Q: A histidine sits among leucines and prolines at this site on a bacterial deaminase, facing a nanobody binder.

The target is: MRDLVYYVATSLDGFVAGPRGEVDDFALDPRLLAELFERYPETCPAHLRGPLGVTGDARRFDTVVMGARTHQPALDAGLTSAYPHLDQHVVTHRELPDDPSVTRVEGDVVAHVTALRSAPGRDIWLCGGGDLAGQLVDLVDELQLKVNPVLLGEGVPLARLGYAGRAWRLADVERLPGDVVLLTYRRRDEGTS

The starting nanobody is: DVQLVESGGGLVQPGGSLRLSCAASGFTGGIPSMGWFRQAPGKEREFIGAIFIPLGVTYYAISERGRFTISRDNSKNTLYLQMNSLRPEDTAVYYCAARRKWDFFFFSEGLFDYWGQGTLVTVSS

Modelled complex:
Amino acid sequence: MRDLVYYVATSLDGFVAGPRGEVDDFALDPRLLAELFERYPETCPAHLRGPLGVTGDARRFDTVVMGARTHQPALDAGLTSAYPHLDQHVVTHRELPDDPSVTRVEGDVVAHVTALRSAPGRDIWLCGGGDLAGQLVDLVDELQLKVNPVLLGEGVPLARLGYAGRAWRLADVERLPGDVVLLTYRRRDEGTS
Amino acid sequence: DVQLVESGGGLVQPGGSLRLSCAASGFTGGIPSMGWFRQAPGKEREFIGAIFIPLGVTYYAISERGRFTISRDNSKNTLYLQMNSLRPEDTAVYYCAARRKWDFFFFSEGLFDYWGQGTLVTVSS
């Protein structure tokens, strides 16, 4: 069974972006980026691997799942995708350009990701955004939150959910450069609470 | 207001070199990305390369690898394009561009907010 890992940057107050998708306030420390892309070289956008000196093999993920808005910046830049070295699953009802690494997911996203988790492979990176994370929250095995030293006050929430408590178990805390903290939470189950 | 002024264009022989400059002014809070584009007669504007300033990282169009180098003088807020081994097909108007929004996608024409007026480079065969 492959883990579904929600690995994402967030503000102190729980937003993954400003209201129009702004990420300008999140940390841009070169030491931070070096550590993050050493941890998961496969999460570096392909066009930046060379310029940033990212040479490592994938360490955890062979698959990424993302919503249309998370995928759109690569399209706006004239690419067909950001992560052609991964199996990319893009949840959208819109047509996408041809790209052999990209699967368009239009139907039942919960069923689609359930099938991915049961298939052979490495772990699955849920890239975002907040609406998709909300839809998939009950399938997420692990949260890895790169908590940035900023309050946004509003924006795209970490997961768009109705009010209902969902408890998680803290598995790790790591201080990173740039006043960023990496928090790792795993899903509680009835046998581990 | 942000303003971008290119200079250094002119006539050069094939095989020659030329260095373009882009003086940037009117910044408050900095600009994350600057880049170079060109437009040959009768062709669409094309990307040459860009620098993501907070990280000092440059990215070049594949067709330009090895001949062109982007550099920046932070003290003068000036972007440079060093062009070597010039060919007649490099004849074009060269534009400096700047982008206010930060992200990892700093190499598409549609993403740049500010544009200079351009400087003509002619490579005469």

How do they meet?

A: That histidine, target H47, meets binder Y59, F104, F105 and F107, numbering each chain sequentially rather than by an antibody scheme. All structures and outcomes here are computed, with no experimental confirmation.

Q: With that design as the baseline, is F105V in CDR3 expected to strengthen, weaken or preserve binding?

A: Weaken it greatly, by this estimate. F105 lies against target H47, P73, A74, A77, L79 and A82, while the mutant cannot be placed reliably. Valine is probably too short to span that largely nonpolar patch.

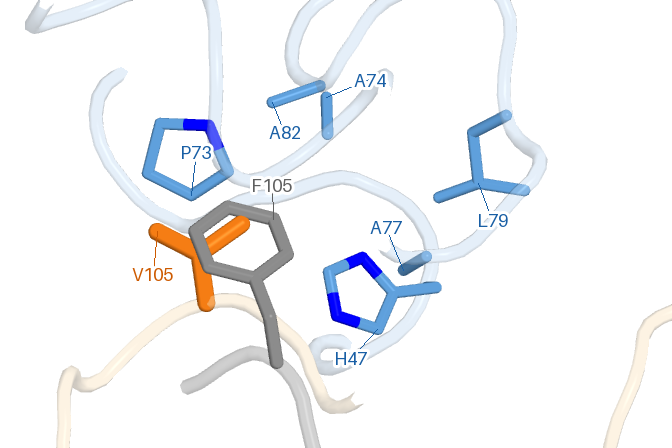
F105V near target H47, P73, A74, A77, L79 and A82, with the old side chain gray, the new one orange and target residues blue. In every panel, a dashed line is a polar contact in that particular model; only those that persist from model to model count as bonds in the text.

Q: Would the CDR2 mutant V57Y outcompete the baseline?

A: No, it is predicted to lose badly. V57 rests on target P51 and L52, and tyrosine leaves the binding arrangement uncertain. Its ring may be too bulky beside that helix.

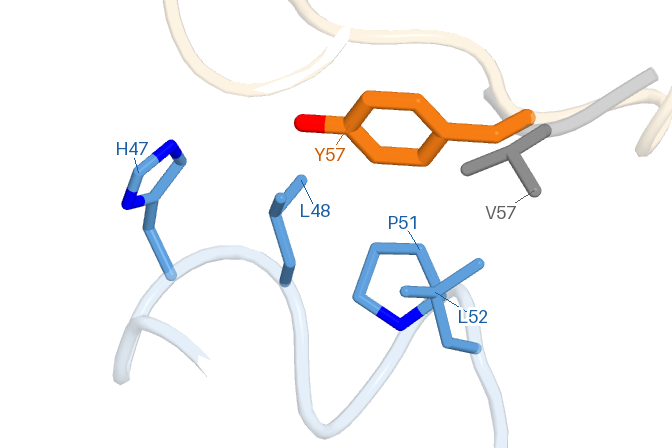
V57Y near target H47, L48, P51 and L52.

Q: Does F104G in CDR3 disrupt association?

A: Yes, severely, in the prediction. F104 touches target L33, P45 and L48, and its backbone hydrogen-bonds to H47. No dependable complex emerges with glycine, which removes the ring and may also loosen the loop.

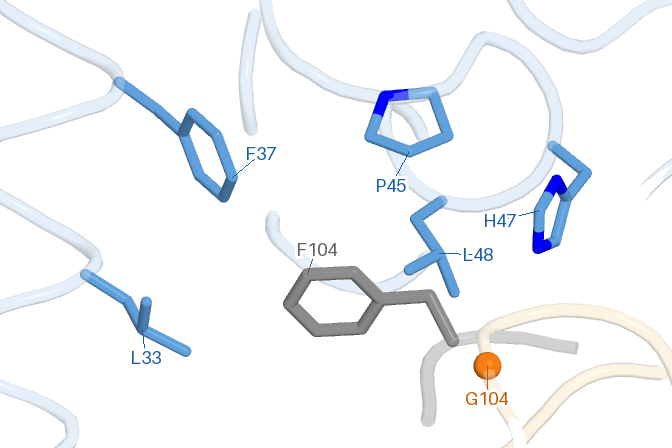
F104G laid onto the earlier design's pose, near target L33, F37, P45, H47 and L48.

Q: What is your estimate for F107Y, in the same loop?

A: Weaker predicted binding. F107 sits against target H47, A77 and L79, and the mutant's placement is uncertain. Tyrosine adds only a hydroxyl, but burying one without a partner could be costly.

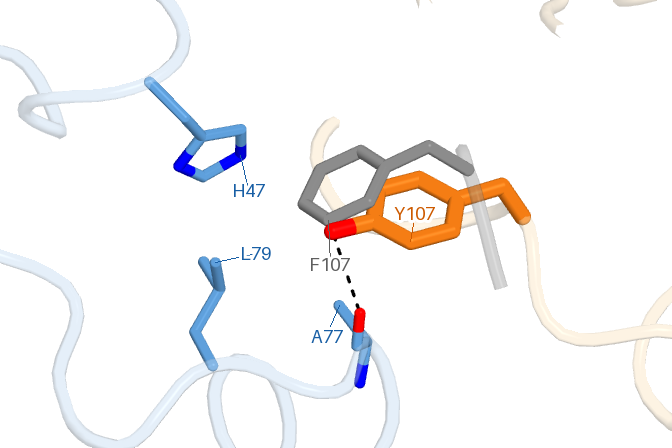
F107Y near target H47, A77 and L79.

Q: Would V57A beat the baseline?

A: Plausibly not; they are predicted to be evenly matched. Alanine only grazes target P51 and L52, while binder L55 gains contact with L52, perhaps compensating. Position 57 seems to tolerate shrinking better than a large ring.

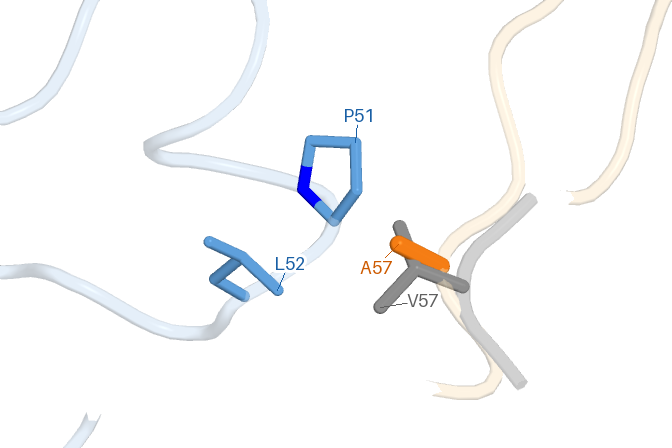
V57A near target P51 and L52.

Q: Does W102Y in CDR3 disrupt association?

A: Yes, modelled association suffers. W102 covers target V23, D24 and L28, with a backbone hydrogen bond to D24. The mutant has no trustworthy placement, possibly because the smaller ring cannot bridge those loop residues.

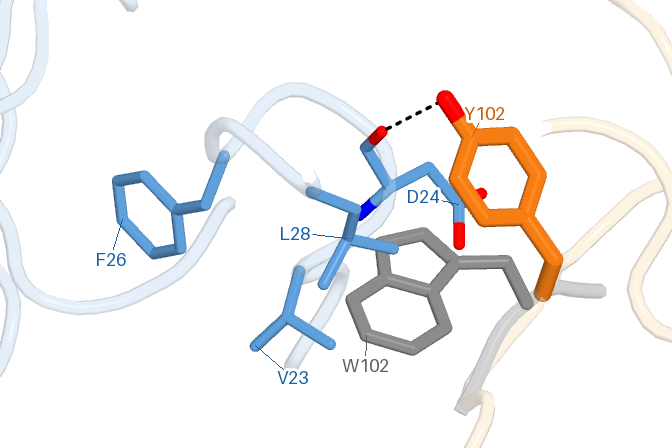
W102Y near target V23, D24, F26 and L28.

Q: Does F106W in CDR3 strengthen, weaken or preserve predicted binding?

A: It strengthens it, by this prediction, and becomes the baseline. F106 lies on target L48, whereas tryptophan reaches both H47 and L48. Binder V57 loses its contact with L52, and Y59 its contact with H47, but the broader ring apparently outweighs both losses.

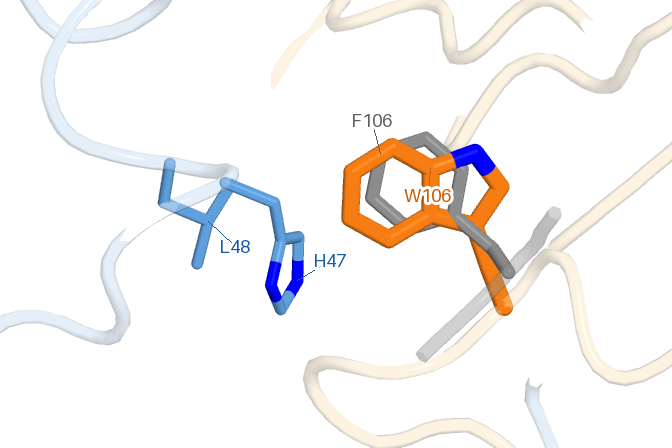
F106W near target H47 and L48.

Q: Would K101R+S108A, both in CDR3, outcompete this baseline?

A: Yes, it is expected to, and both edits carry forward. K101 only brushes target G21 and D24, while arginine lies against E22 and D24 and forms a salt bridge with D24. S108 touches target A77, and alanine adds D76. Charge pairing and a snugger fit could each help, but neither edit is isolated.

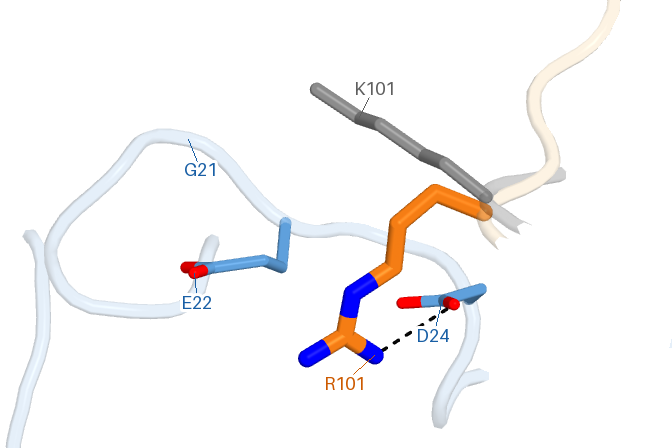
K101R near target G21, E22 and D24.

Q: Does W106A disrupt association?

A: Yes, the predicted disruption is large. Alanine removes the ring covering target H47 and L48, and no reliable complex remains. With tryptophan also ahead of phenylalanine, this position seems to reward a broad aromatic surface.

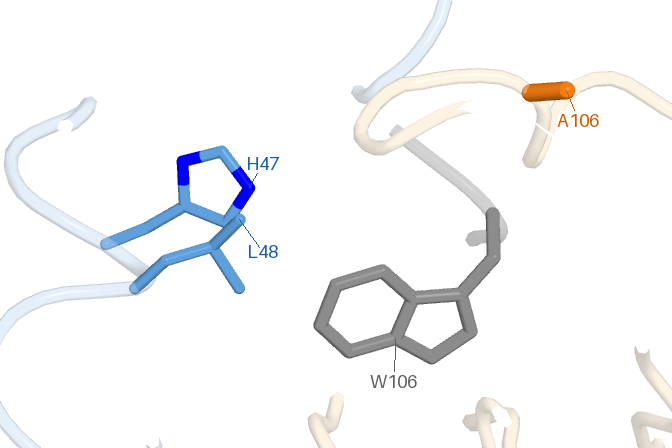
W106A near target H47 and L48.

Q: How do you expect P32K+P54V, in CDR1 and CDR2 respectively, to affect binding?

A: It weakens predicted binding. Neither proline nor lysine at binder position 32 keeps steady contact with the target, and valine at 54 touches target L28 as proline does. Binder F104 even gains target F37, so the contacts do not explain the loss. Replacing two prolines might make the loops less rigid.

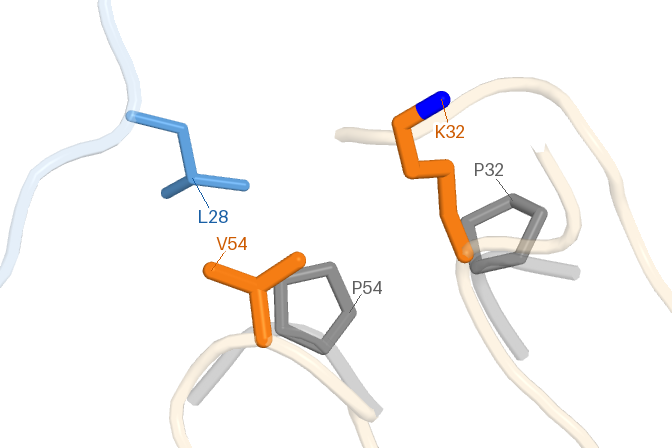
P32K+P54V, with target L28.

Q: Would F52M+P54V, both in CDR2, outcompete the baseline?

A: Plausibly not; the prediction puts them about level. Both positions keep their contact with target L28, which seems to accept different nonpolar partners. That casts suspicion on P32K in the previous mutant, without isolating it.

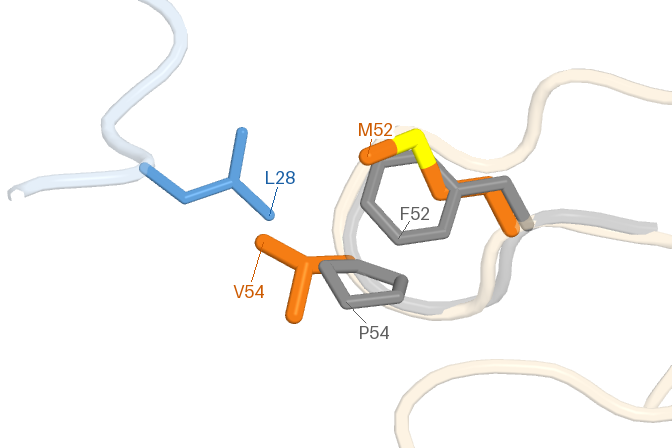
F52M+P54V near target L28.

Q: Does F52Y+E109S disrupt association?

A: Yes, modelled association drops sharply. Tyrosine still touches target L28, and CDR3 position 109 only skims target D76 before and after. Binder P54 loses L28, while V57 gains target L48 and F104 gains F37. The added hydroxyl or the lost negative charge could be responsible, and these shifts do not settle which.

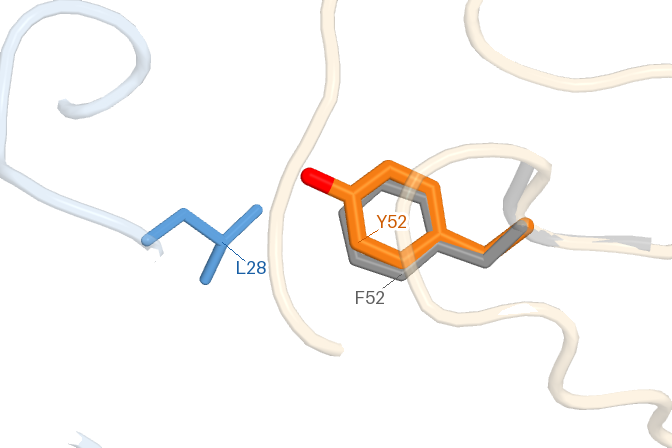
F52Y near target L28.

Q: Does R100A in CDR3 strengthen, weaken or preserve binding, by your estimate?

A: It is predicted to weaken it greatly. R100 makes only glancing contact with target D24, and alanine has no steady contact, which hardly explains so large an effect. Arginine might support the loop's shape or supply positive charge near the target's acidic residues.

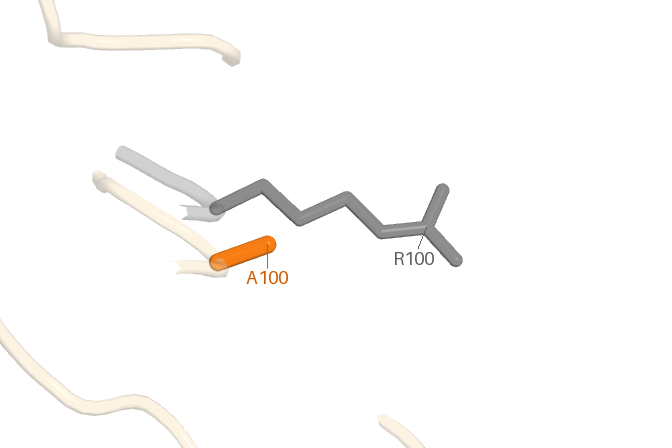
R100A, with no target residue close enough to be drawn.

Q: Would F52M alone beat the baseline?

A: Plausibly not; their computed binding is about equal, so the baseline stays. Methionine takes over phenylalanine's contact with target L28, suggesting that an aromatic ring is optional here.

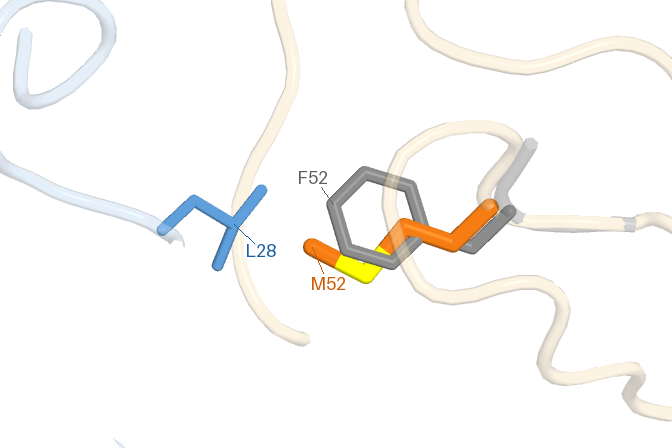
F52M near target L28.

Q: Does P54V+W106F disrupt association?

A: Yes, heavily, according to the prediction. Valine keeps target L28 and binder F104 gains F37, but position 106 goes from covering target H47 and L48 to scarcely reaching L48. The smaller ring is the likelier cause, given the earlier gain from F106W alone, though P54V may contribute.

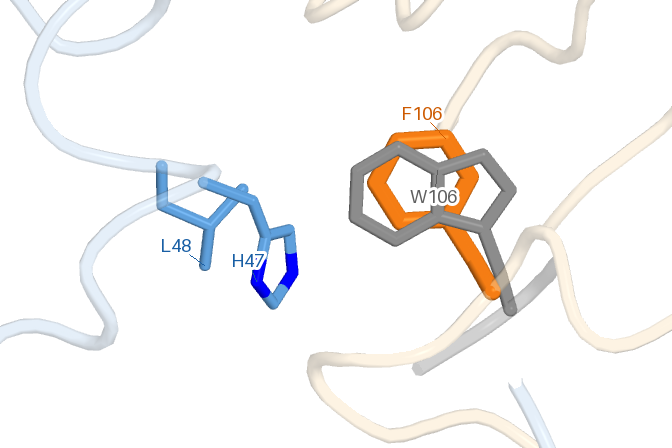
W106F near target H47 and L48.

Q: What is your estimate for P32K+W106F?

A: Weaker predicted binding. Binder position 32 still has no steady partner, while phenylalanine again gives up target H47 and only grazes L48. This fits a preference for tryptophan, although the two edits' shares cannot be separated.

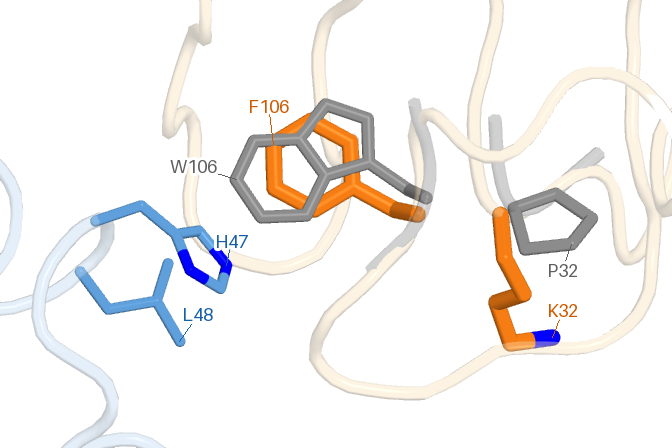
P32K+W106F, with target H47 and L48.

Q: Which design comes out best overall?

A: The one carrying K101R+F106W+S108A. It is predicted to bind far better than the starting nanobody, and its interface is modelled with confidence.

Its sequence is: DVQLVESGGGLVQPGGSLRLSCAASGFTGGIPSMGWFRQAPGKEREFIGAIFIPLGVTYYAISERGRFTISRDNSKNTLYLQMNSLRPEDTAVYYCAARRRWDFFWFAEGLFDYWGQGTLVTVSS

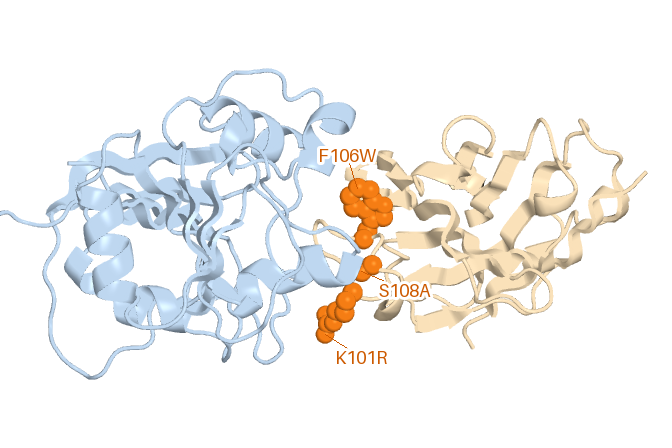
The whole final complex, with the target pale blue, the binder pale orange and side chains that differ from the start as orange spheres.

Q: What does this target want from a binder?

A: The predictions favor an aromatic CDR3 gathered around target H47 and the nonpolar surfaces beside it. Binder F104 meets L28, L33 and L48, F105 and F107 share A77 and L79, and W106 covers H47 and L48. Binder W102 spans target D24 and L28. Arginine at 101, facing the target's acidic loop, and alanine at 108, against D76 and A77, are favored as a pair, and R100 is worth keeping despite its sparse contact.

In CDR2, the predictions favor nonpolar side chains against target L28, with methionine tolerated at 52, and they accept valine or alanine at 57. They disfavor shrinking the rings at binder positions 102, 104, 105 and 106, or putting tyrosine at 57 or 107. F52Y+E109S and the pairs containing P32K are also best avoided, though the effect of each of those edits alone is unresolved.